The target is a 2'-5' RNA ligase family protein from Cellulosilyticum, and the binder is a 65-residue minibinder.

Target sequence: MKQRSIILIPQFRGIEMVENIRDKYDPLAHKVNAHITLVFPFCSTYSTRELELWLKKILKNVEPFEVELKGISMASNAFENYLFLNIVRGREEIMQLNETLYDGLLREFKSDLPYIPHMTLGKLQNKEELDAAYEEVKKLQNTFVARIDTVYIEEIDEDDSSIIEIAYNL

Starting binder: MRKIRLKFVGTVKLTRAEADAYNDRLKRLQEEYEVVNPISGPTVIKLPDDPPDTASVWLFEVTEE

Folding the sequences together gives this model.
């Protein structure tokens, strides 16, 4: 039984600014690169070959597209507090990828929660730390532009570290 | 043994204070009961374009099992 997720790993000019923020605020900063999650972590017995064939089949007509990242959101639930870098262009394409990837093979893992494309910048322990971090990070006024041309399936090990299992070129 | 299920039912805009209170209620509920489908994503989001005192809140219906 392997734990996996499906992600985008955008490359863009200025990405070091994002990674510097993540170094300070994101516990995963040295375990996975800055990324956009398409399919949240799931456990399965599917082989690498099964996933490759499935991914090739369902993504065969998907073409590369551009995304634009800008602006900071605060997000929280009962226990967790997050800073997100927002996606302001290419959002519809990412929403479609999410929907396509959760149709069929992975349908049982789909949540009924709304999907909000984003790039996590940090995870804070409480509301006060979230507010303080937000005041510092909101100074980031940059717009980042990336071309999305690869969908990754990662294996997540017991230390929460990312191991790229599949790289599918669009 | 005392189990609940959380079902997403909609989104509302609330004040920051109301959103915080809602999260606190969800926290206490999840500490008191075993939640069969734990929430793994946000339930409150403050977007850049939202008015200063406003956040989007995801609402859940509680069902005992």
């Amino acid at each position: 039984m392997k734990q996996r997720s499906i992600i985008l790993i955008p490359q863009f000019r200025g990405i070091e600014m994002v990674e510097n923020i993540r170094d300070k605020y994101d516990p995963l900063a040295h375990k996975v690169n800055a990324h956009i999650t398409l399919v949240f972590p799931f456990c399965s017995t599917y082989s690498t070959r099964e996933l490759e064939l499935w991914l090739k089949k369902i993504l065969k007509n998907v073409e590369p597209f551009e995304v634009e990242l800008k602006g900071i959101s605060m997000a929280s639930n009962a226990f967790e507090n997050y800073l997100f870098l927002n996606i302001v262009r290419g959002r519809e394409e990412i929403m479609q990828l999410n929907e396509t990837l959760y149709d069929g093979l992975l349908r049982e893992f789909k949540s009924d929660l709304p999907y909000i494309p984003h790039m996590t910048l940090g995870k804070l322990q409480n509301k006060e730390e979230l507010d303080a971090a937000y005041e510092e990070v909101k100074k980031l006024q940059n717009t980042f532009v990336a071309r999305i041309d690869t969908v990754y399936i990662e294996e997540i090990d017991e230390d929460d570290s990312s191991i790229i299992e599949i790289a599918y070129n669009l | 043994m005392r189990k609940i299920r959380l079902k997403f039912v909609g989104t509302v805009k609330l004040t920051r204070a109301e959103a915080d209170a809602y999260n606190d209620r969800l926290k206490r509920l999840q500490e008191e009961y075993e939640v069969v489908n734990p929430i793994s994503g946000p339930t409150v989001i403050k977007l850049p374009d939202d008015p200063p005192d406003t956040a989007s809140v995801w609402l859940f219906e509680v069902t005992e099992e």

The site centres on a target strand, where M74 and S76 form backbone hydrogen bonds with the binder's second strand. The binder's helix meets the target's N77–F79 loop and its helical residues K127 and D131, while aromatic binder side chains cover target L113, P114 and I116. All structures and binding outcomes here come from computational prediction, not from measurement.

## Candidate 1: R16K/K27R

In the binder's helix, R16 forms a salt bridge with target D131, and K27 rests against target A78 and F79. With both substitutions, predicted binding is essentially unchanged, so the starting design remains the current lead. K16 hardly reaches D131, while R27 keeps both loop contacts, suggesting that the salt bridge contributes little.

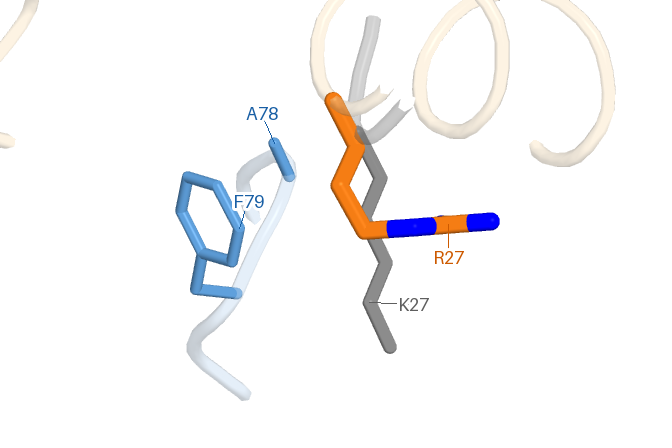
K27R beside target A78 and F79, with the old side chain in gray, the new one in orange and target residues in blue. Here and below, any dashes link polar atoms that lie close in one sampled model; the discussion ignores those that don't recur across predictions.

## Candidate 2: F8L

F8, on the binder's first strand, lies against target L113 and P114. Leucine performs about equally in silico and is not adopted. It retains only P114, so a smaller hydrophobic side chain appears sufficient here.

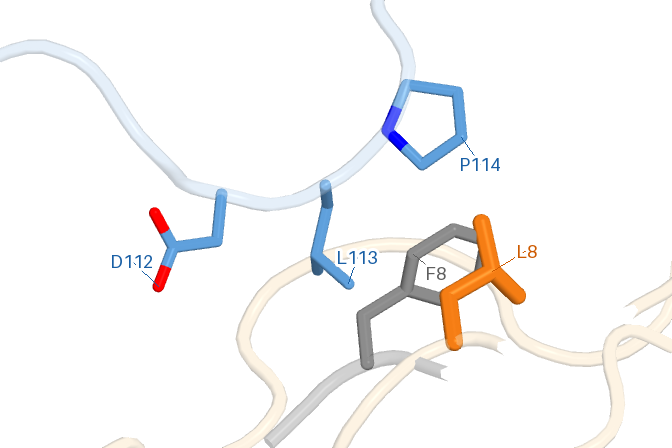
F8L beside target D112, L113 and P114.

## Candidate 3: F8M

The same ring over target L113 and P114 now becomes a flexible methionine. Computed binding holds steady, and F8 stays. Like leucine, methionine touches only P114, another sign that this position's contact with L113 is dispensable.

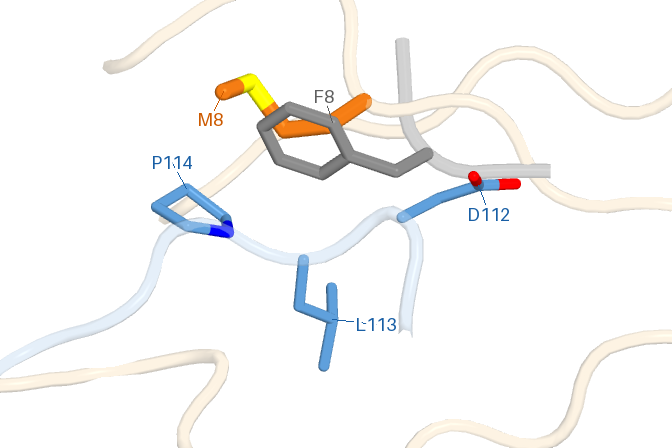
F8M beside target D112, L113 and P114.

## Candidate 4: K27R

Binder K27, which leans on target A78 and F79, is now replaced alone. The candidate ties with the current lead in silico and is set aside. Arginine meets the same residues, probably because both side chains offer a nonpolar stem to this surface.

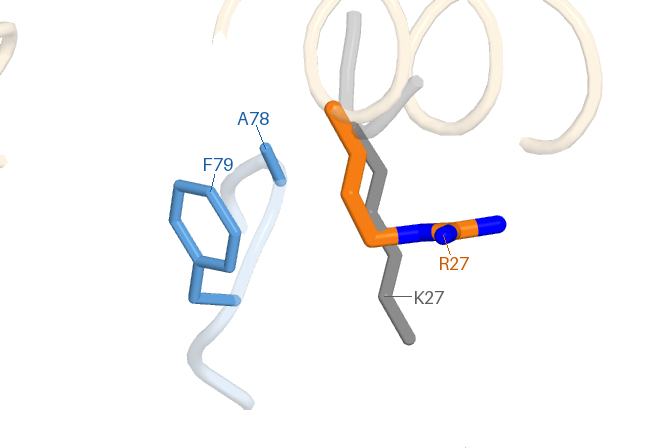
K27R beside target A78 and F79.

## Candidate 5: P48Q

P48 sits in a binder loop, touching target N86. Glutamine leaves predicted binding about where it was, so proline remains. Q48 trades the N86 contact for hydrogen bonds to the backbone of target I72, including one from its own backbone. New hydrogen bonds often gain little because they replace bonds to water, which may apply here.

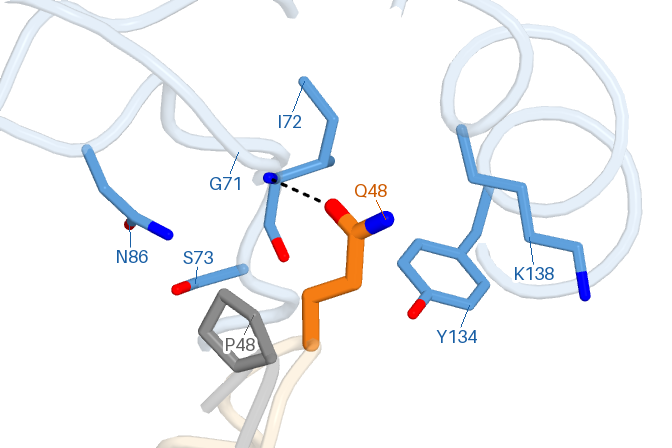
P48Q with target G71, I72, S73 and N86.

## Candidate 6: P42K

Binder P42, just before the second strand, nestles against target A75 and F84. Lysine is predicted to diminish binding sharply and is dropped. The complex has no reliable modelled arrangement, so new contacts cannot be read. A plausible cause is the cost of placing a charge against a nonpolar patch.

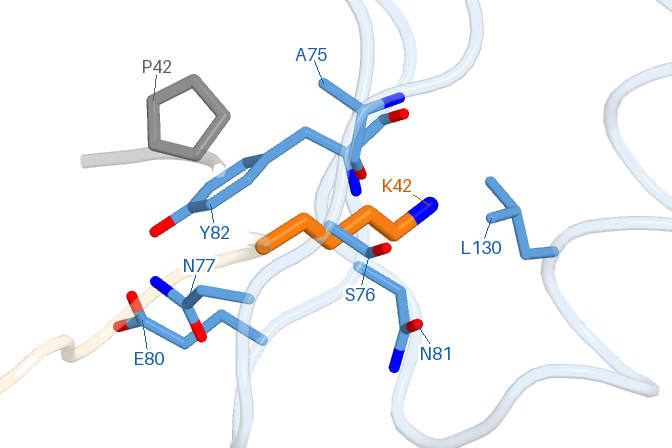
P42K laid onto the earlier design's pose, near target A75, S76, N77 and Y82.

## Candidate 7: F8R/K27L

Binder F8 covers target L113 and P114, while binder K27 meets target A78 and F79. The pair underperforms badly in silico and is discarded. The binder can no longer be placed with confidence. A charge beside the hydrophobic loop is a reasonable suspect, since nonpolar replacements for F8 are tolerated, but K27L could also be responsible.

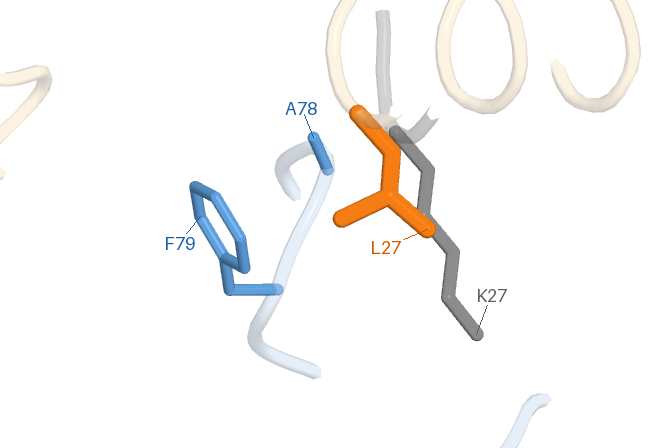
K27L beside target A78 and F79.

## Candidate 8: W58F

W58, on the binder's third strand, spans target L113, P114 and I116. With phenylalanine, predicted binding is much stronger, and this candidate becomes the current lead. F58 keeps L113 and P114 but loses I116, so added contact at this position does not explain the gain. Perhaps the smaller ring lets neighbouring side chains settle more comfortably.

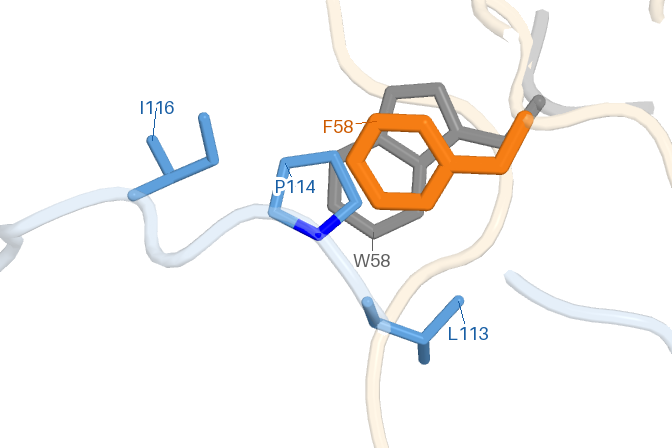
W58F beside target L113, P114 and I116.

## Candidate 9: E31N

E31, in the binder's helix, only grazes target F79. Asparagine makes no appreciable difference to computed binding and is not kept. It is just as peripheral, which probably explains the indifference, although binder L47 picks up a contact with target I116 elsewhere.

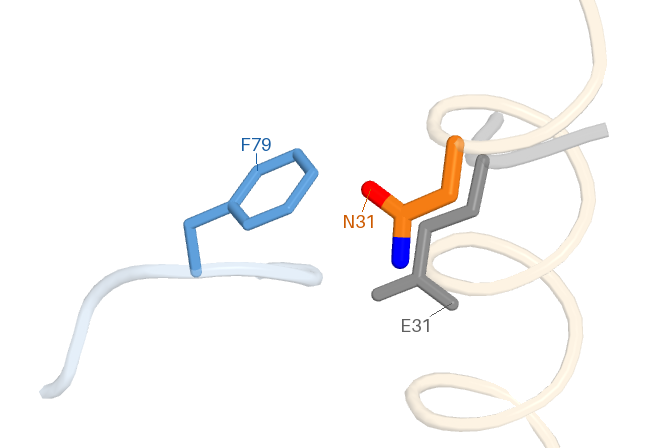
E31N near target F79.

## Candidate 10: I45L/F60Y

In the current lead, second-strand I45 touches target F84 and I116, and third-strand F60 touches target L113. Predicted binding stays level, and neither substitution is retained. L45 shifts to target A75, while Y60 keeps L113. Elsewhere, binder I39 gains L113 as binder F8 loses it, among other exchanges that appear to cancel out.

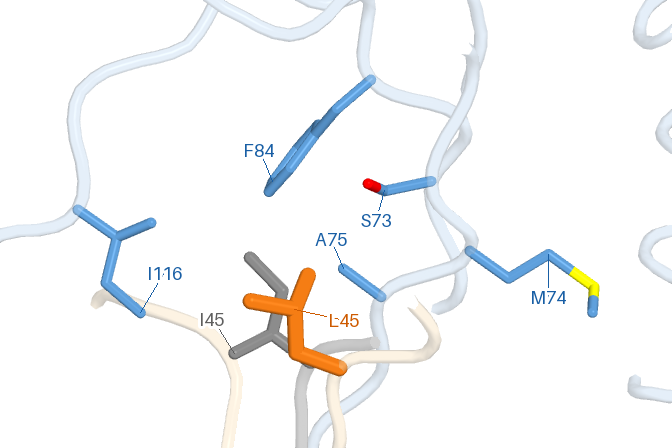
I45L with target A75, F84 and I116.

## Candidate 11: F8Y/L47F

Binder F8 now contacts target D112, L113 and P114, while binder loop residue L47 just brushes target S73. Computed binding goes up, and both substitutions join the current lead.

Y8 makes a backbone hydrogen bond to D112 and lies against D112 and P114. F47 reaches target I116, which binder F58 also regains, and binder P48 moves from target N86 to G71. Better burial of I116 and the added hydrogen bond are both plausible contributors, but their effects cannot be separated.

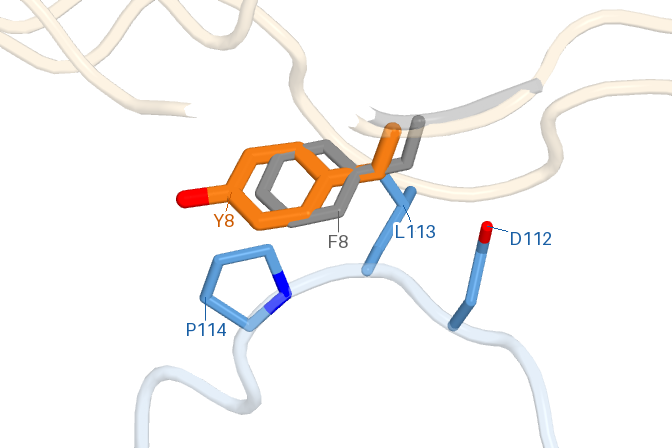
F8Y beside target D112, L113 and P114.

## Candidate 12: N23Q/K46Y

N23, in the binder's helix, hydrogen-bonds to target S76 and the N77 backbone. Binder K46 pairs backbone to backbone with target M74 and rests against it. This candidate outperforms the current lead in silico and replaces it.

The longer Q23 preserves its bonds, adds one to target K127 and touches target A78. Y46 maintains the M74 interactions and adds a backbone hydrogen bond to target S73. The wider polar network may explain the gain, though neither substitution is tested alone.

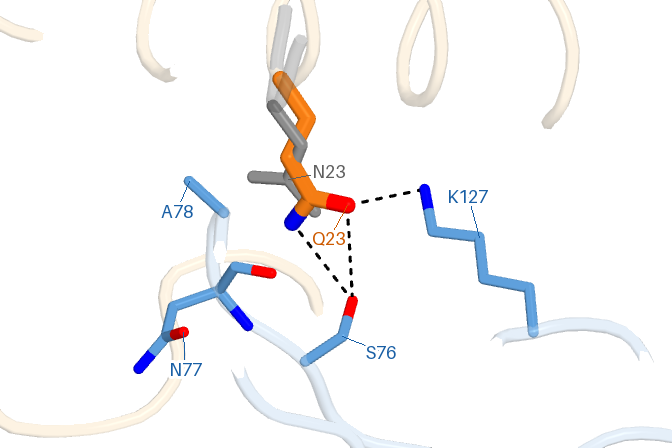
N23Q with target S76, N77, A78 and K127.

## Candidate 13: I39R/P48V

Both positions lie in binder loops, with I39 scarcely meeting target L113 and P48 sitting against target G71. Predicted binding is far weaker, so the current lead stands.

R39 forms a salt bridge with target D112 and contacts L113, V48 pairs with the target M74 backbone, and binder Y46 bonds to target K127. However, binder Q23 loses its bond to S76, P42 leaves A75, and Y46 loses its bond to S73. The attractive new interactions seem to come at the expense of the fit along the central target strand.

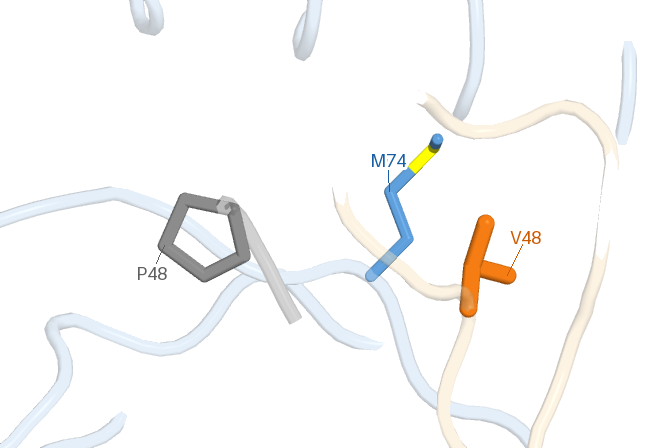
P48V near target M74, with the old binder laid onto the new pose.

## Candidate 14: Y8K/T43P

Binder Y8 engages target D112, L113 and P114, and binder T43 shares a backbone hydrogen bond with target S76. Computed binding goes down steeply, and the pair is rejected. No dependable model of the complex emerges. Either substitution could be at fault: proline lacks the amide hydrogen used in strand pairing, and lysine brings charge to a largely hydrophobic contact.

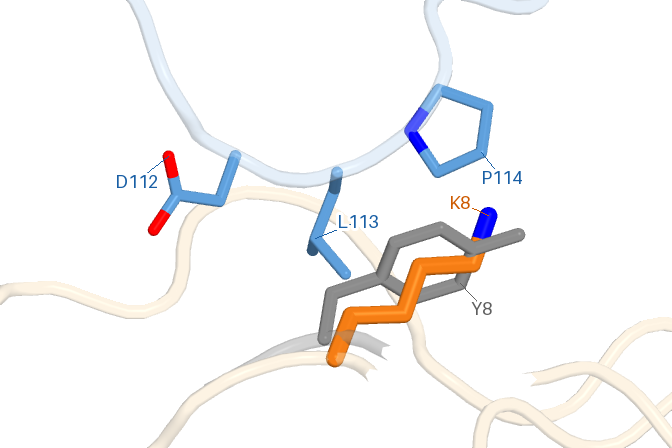
Y8K beside target D112, L113 and P114.

## Candidate 15: V44I/F58Y

Binder V44 pairs with the backbone of target S76, and binder F58 covers target P114 and I116. The result in silico is a draw, leaving the current lead in place. I44 preserves the pairing, as expected for a main-chain interaction. Y58 retains only P114, which suggests that its contact with I116 is not essential.

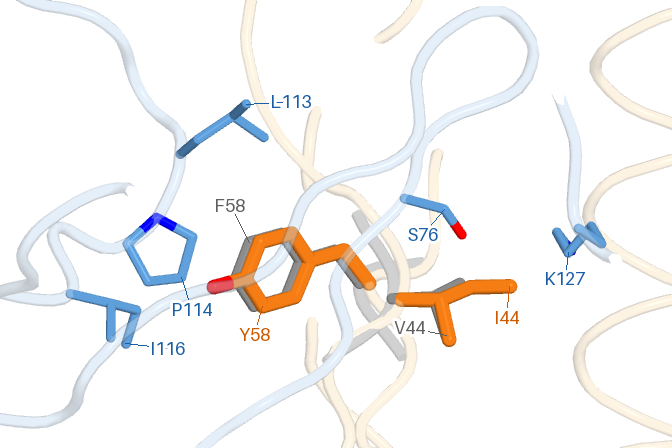
V44I and F58Y with target S76, L113, P114 and I116.

## Candidate 16: K7F/P42F

K7, on the binder's first strand, lies at the fringe of target D112, while binder P42 contacts target A75 and F84. The substitutions are predicted neither to boost nor to diminish binding, and are not carried forward.

F7 remains marginal. F42 keeps both contacts and extends to target Y82 and H118. Binder T43 adds a bond to the target S76 backbone, and binder I45 gains A75 and F84. These contacts do not explain why no benefit follows.

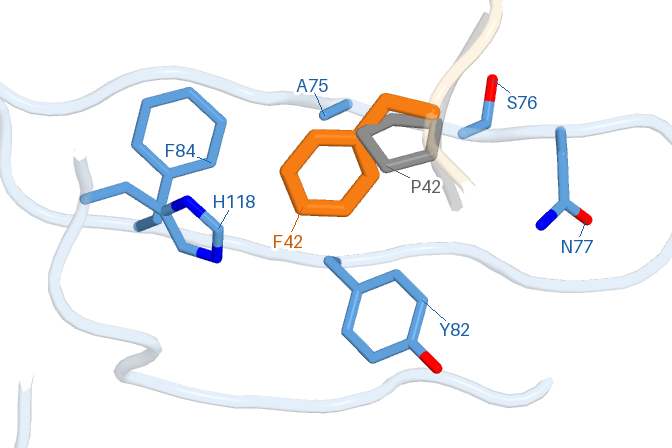
P42F with target A75, Y82, F84 and H118.

## Candidate 17: P42F

Binder P42, against target A75 and F84, now changes on its own. Computed binding is again about the same, and proline stays. The same extra contacts appear, so K7F is unlikely to have masked a gain. Since phenylalanine is tolerated and lysine is not, nonpolar character seems to matter more here than proline's rigidity.

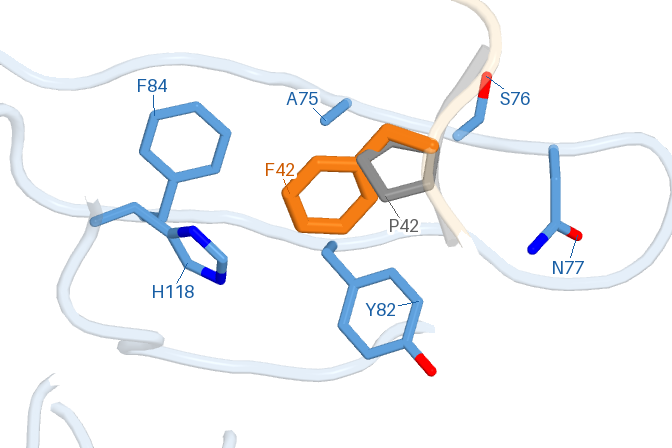
P42F alone, with target A75, Y82, F84 and H118.

## The final design

The best design is candidate 12, which carries F8Y/N23Q/K46Y/L47F/W58F. Its predicted binding is much stronger than that of the starting binder, and its interface is modelled with confidence.

Final binder: MRKIRLKYVGTVKLTRAEADAYQDRLKRLQEEYEVVNPISGPTVIYFPDDPPDTASVFLFEVTEE

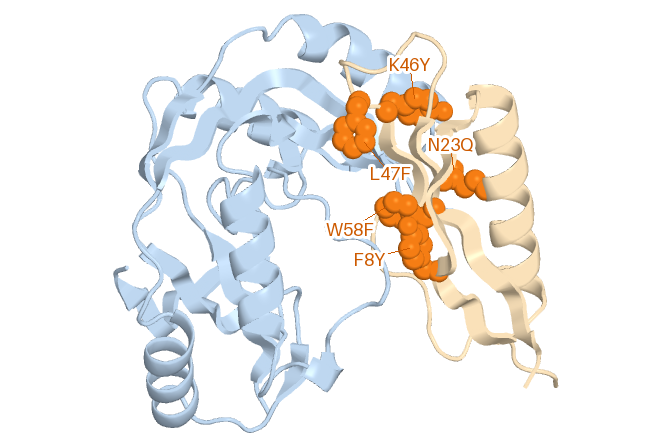
The final complex, with the target in pale blue, the binder in pale orange and side chains that differ from the start as orange spheres.

## What this target wants

The predictions favor a binder strand at positions 43–46 that pairs with target M74 and S76. Conservative side-chain changes at 44 and 45 are tolerated, and neighbouring position 42 suits a nonpolar residue against target A75 and F84.

Over target L113, P114 and I116, they favor hydrophobic or aromatic residues at binder positions 8, 47, 58 and 60. Phenylalanine in place of tryptophan at 58 is the only gain traced to a single substitution, while Y8 and F47 are supported as a pair.

On the binder's helix, Q23 offers an amide linking target S76, N77 and K127, and is favored together with Y46 on the strand. Either lysine or arginine serves at 27, beside target A78 and F79.

The predictions argue against lysine at binder position 42. Less certainly, because the evidence comes from paired substitutions, they also disfavor positive charge at 8, proline at 43 and the I39R/P48V combination. Extra contacts alone do not ensure stronger predicted binding, especially when they disturb the fit along the central strand.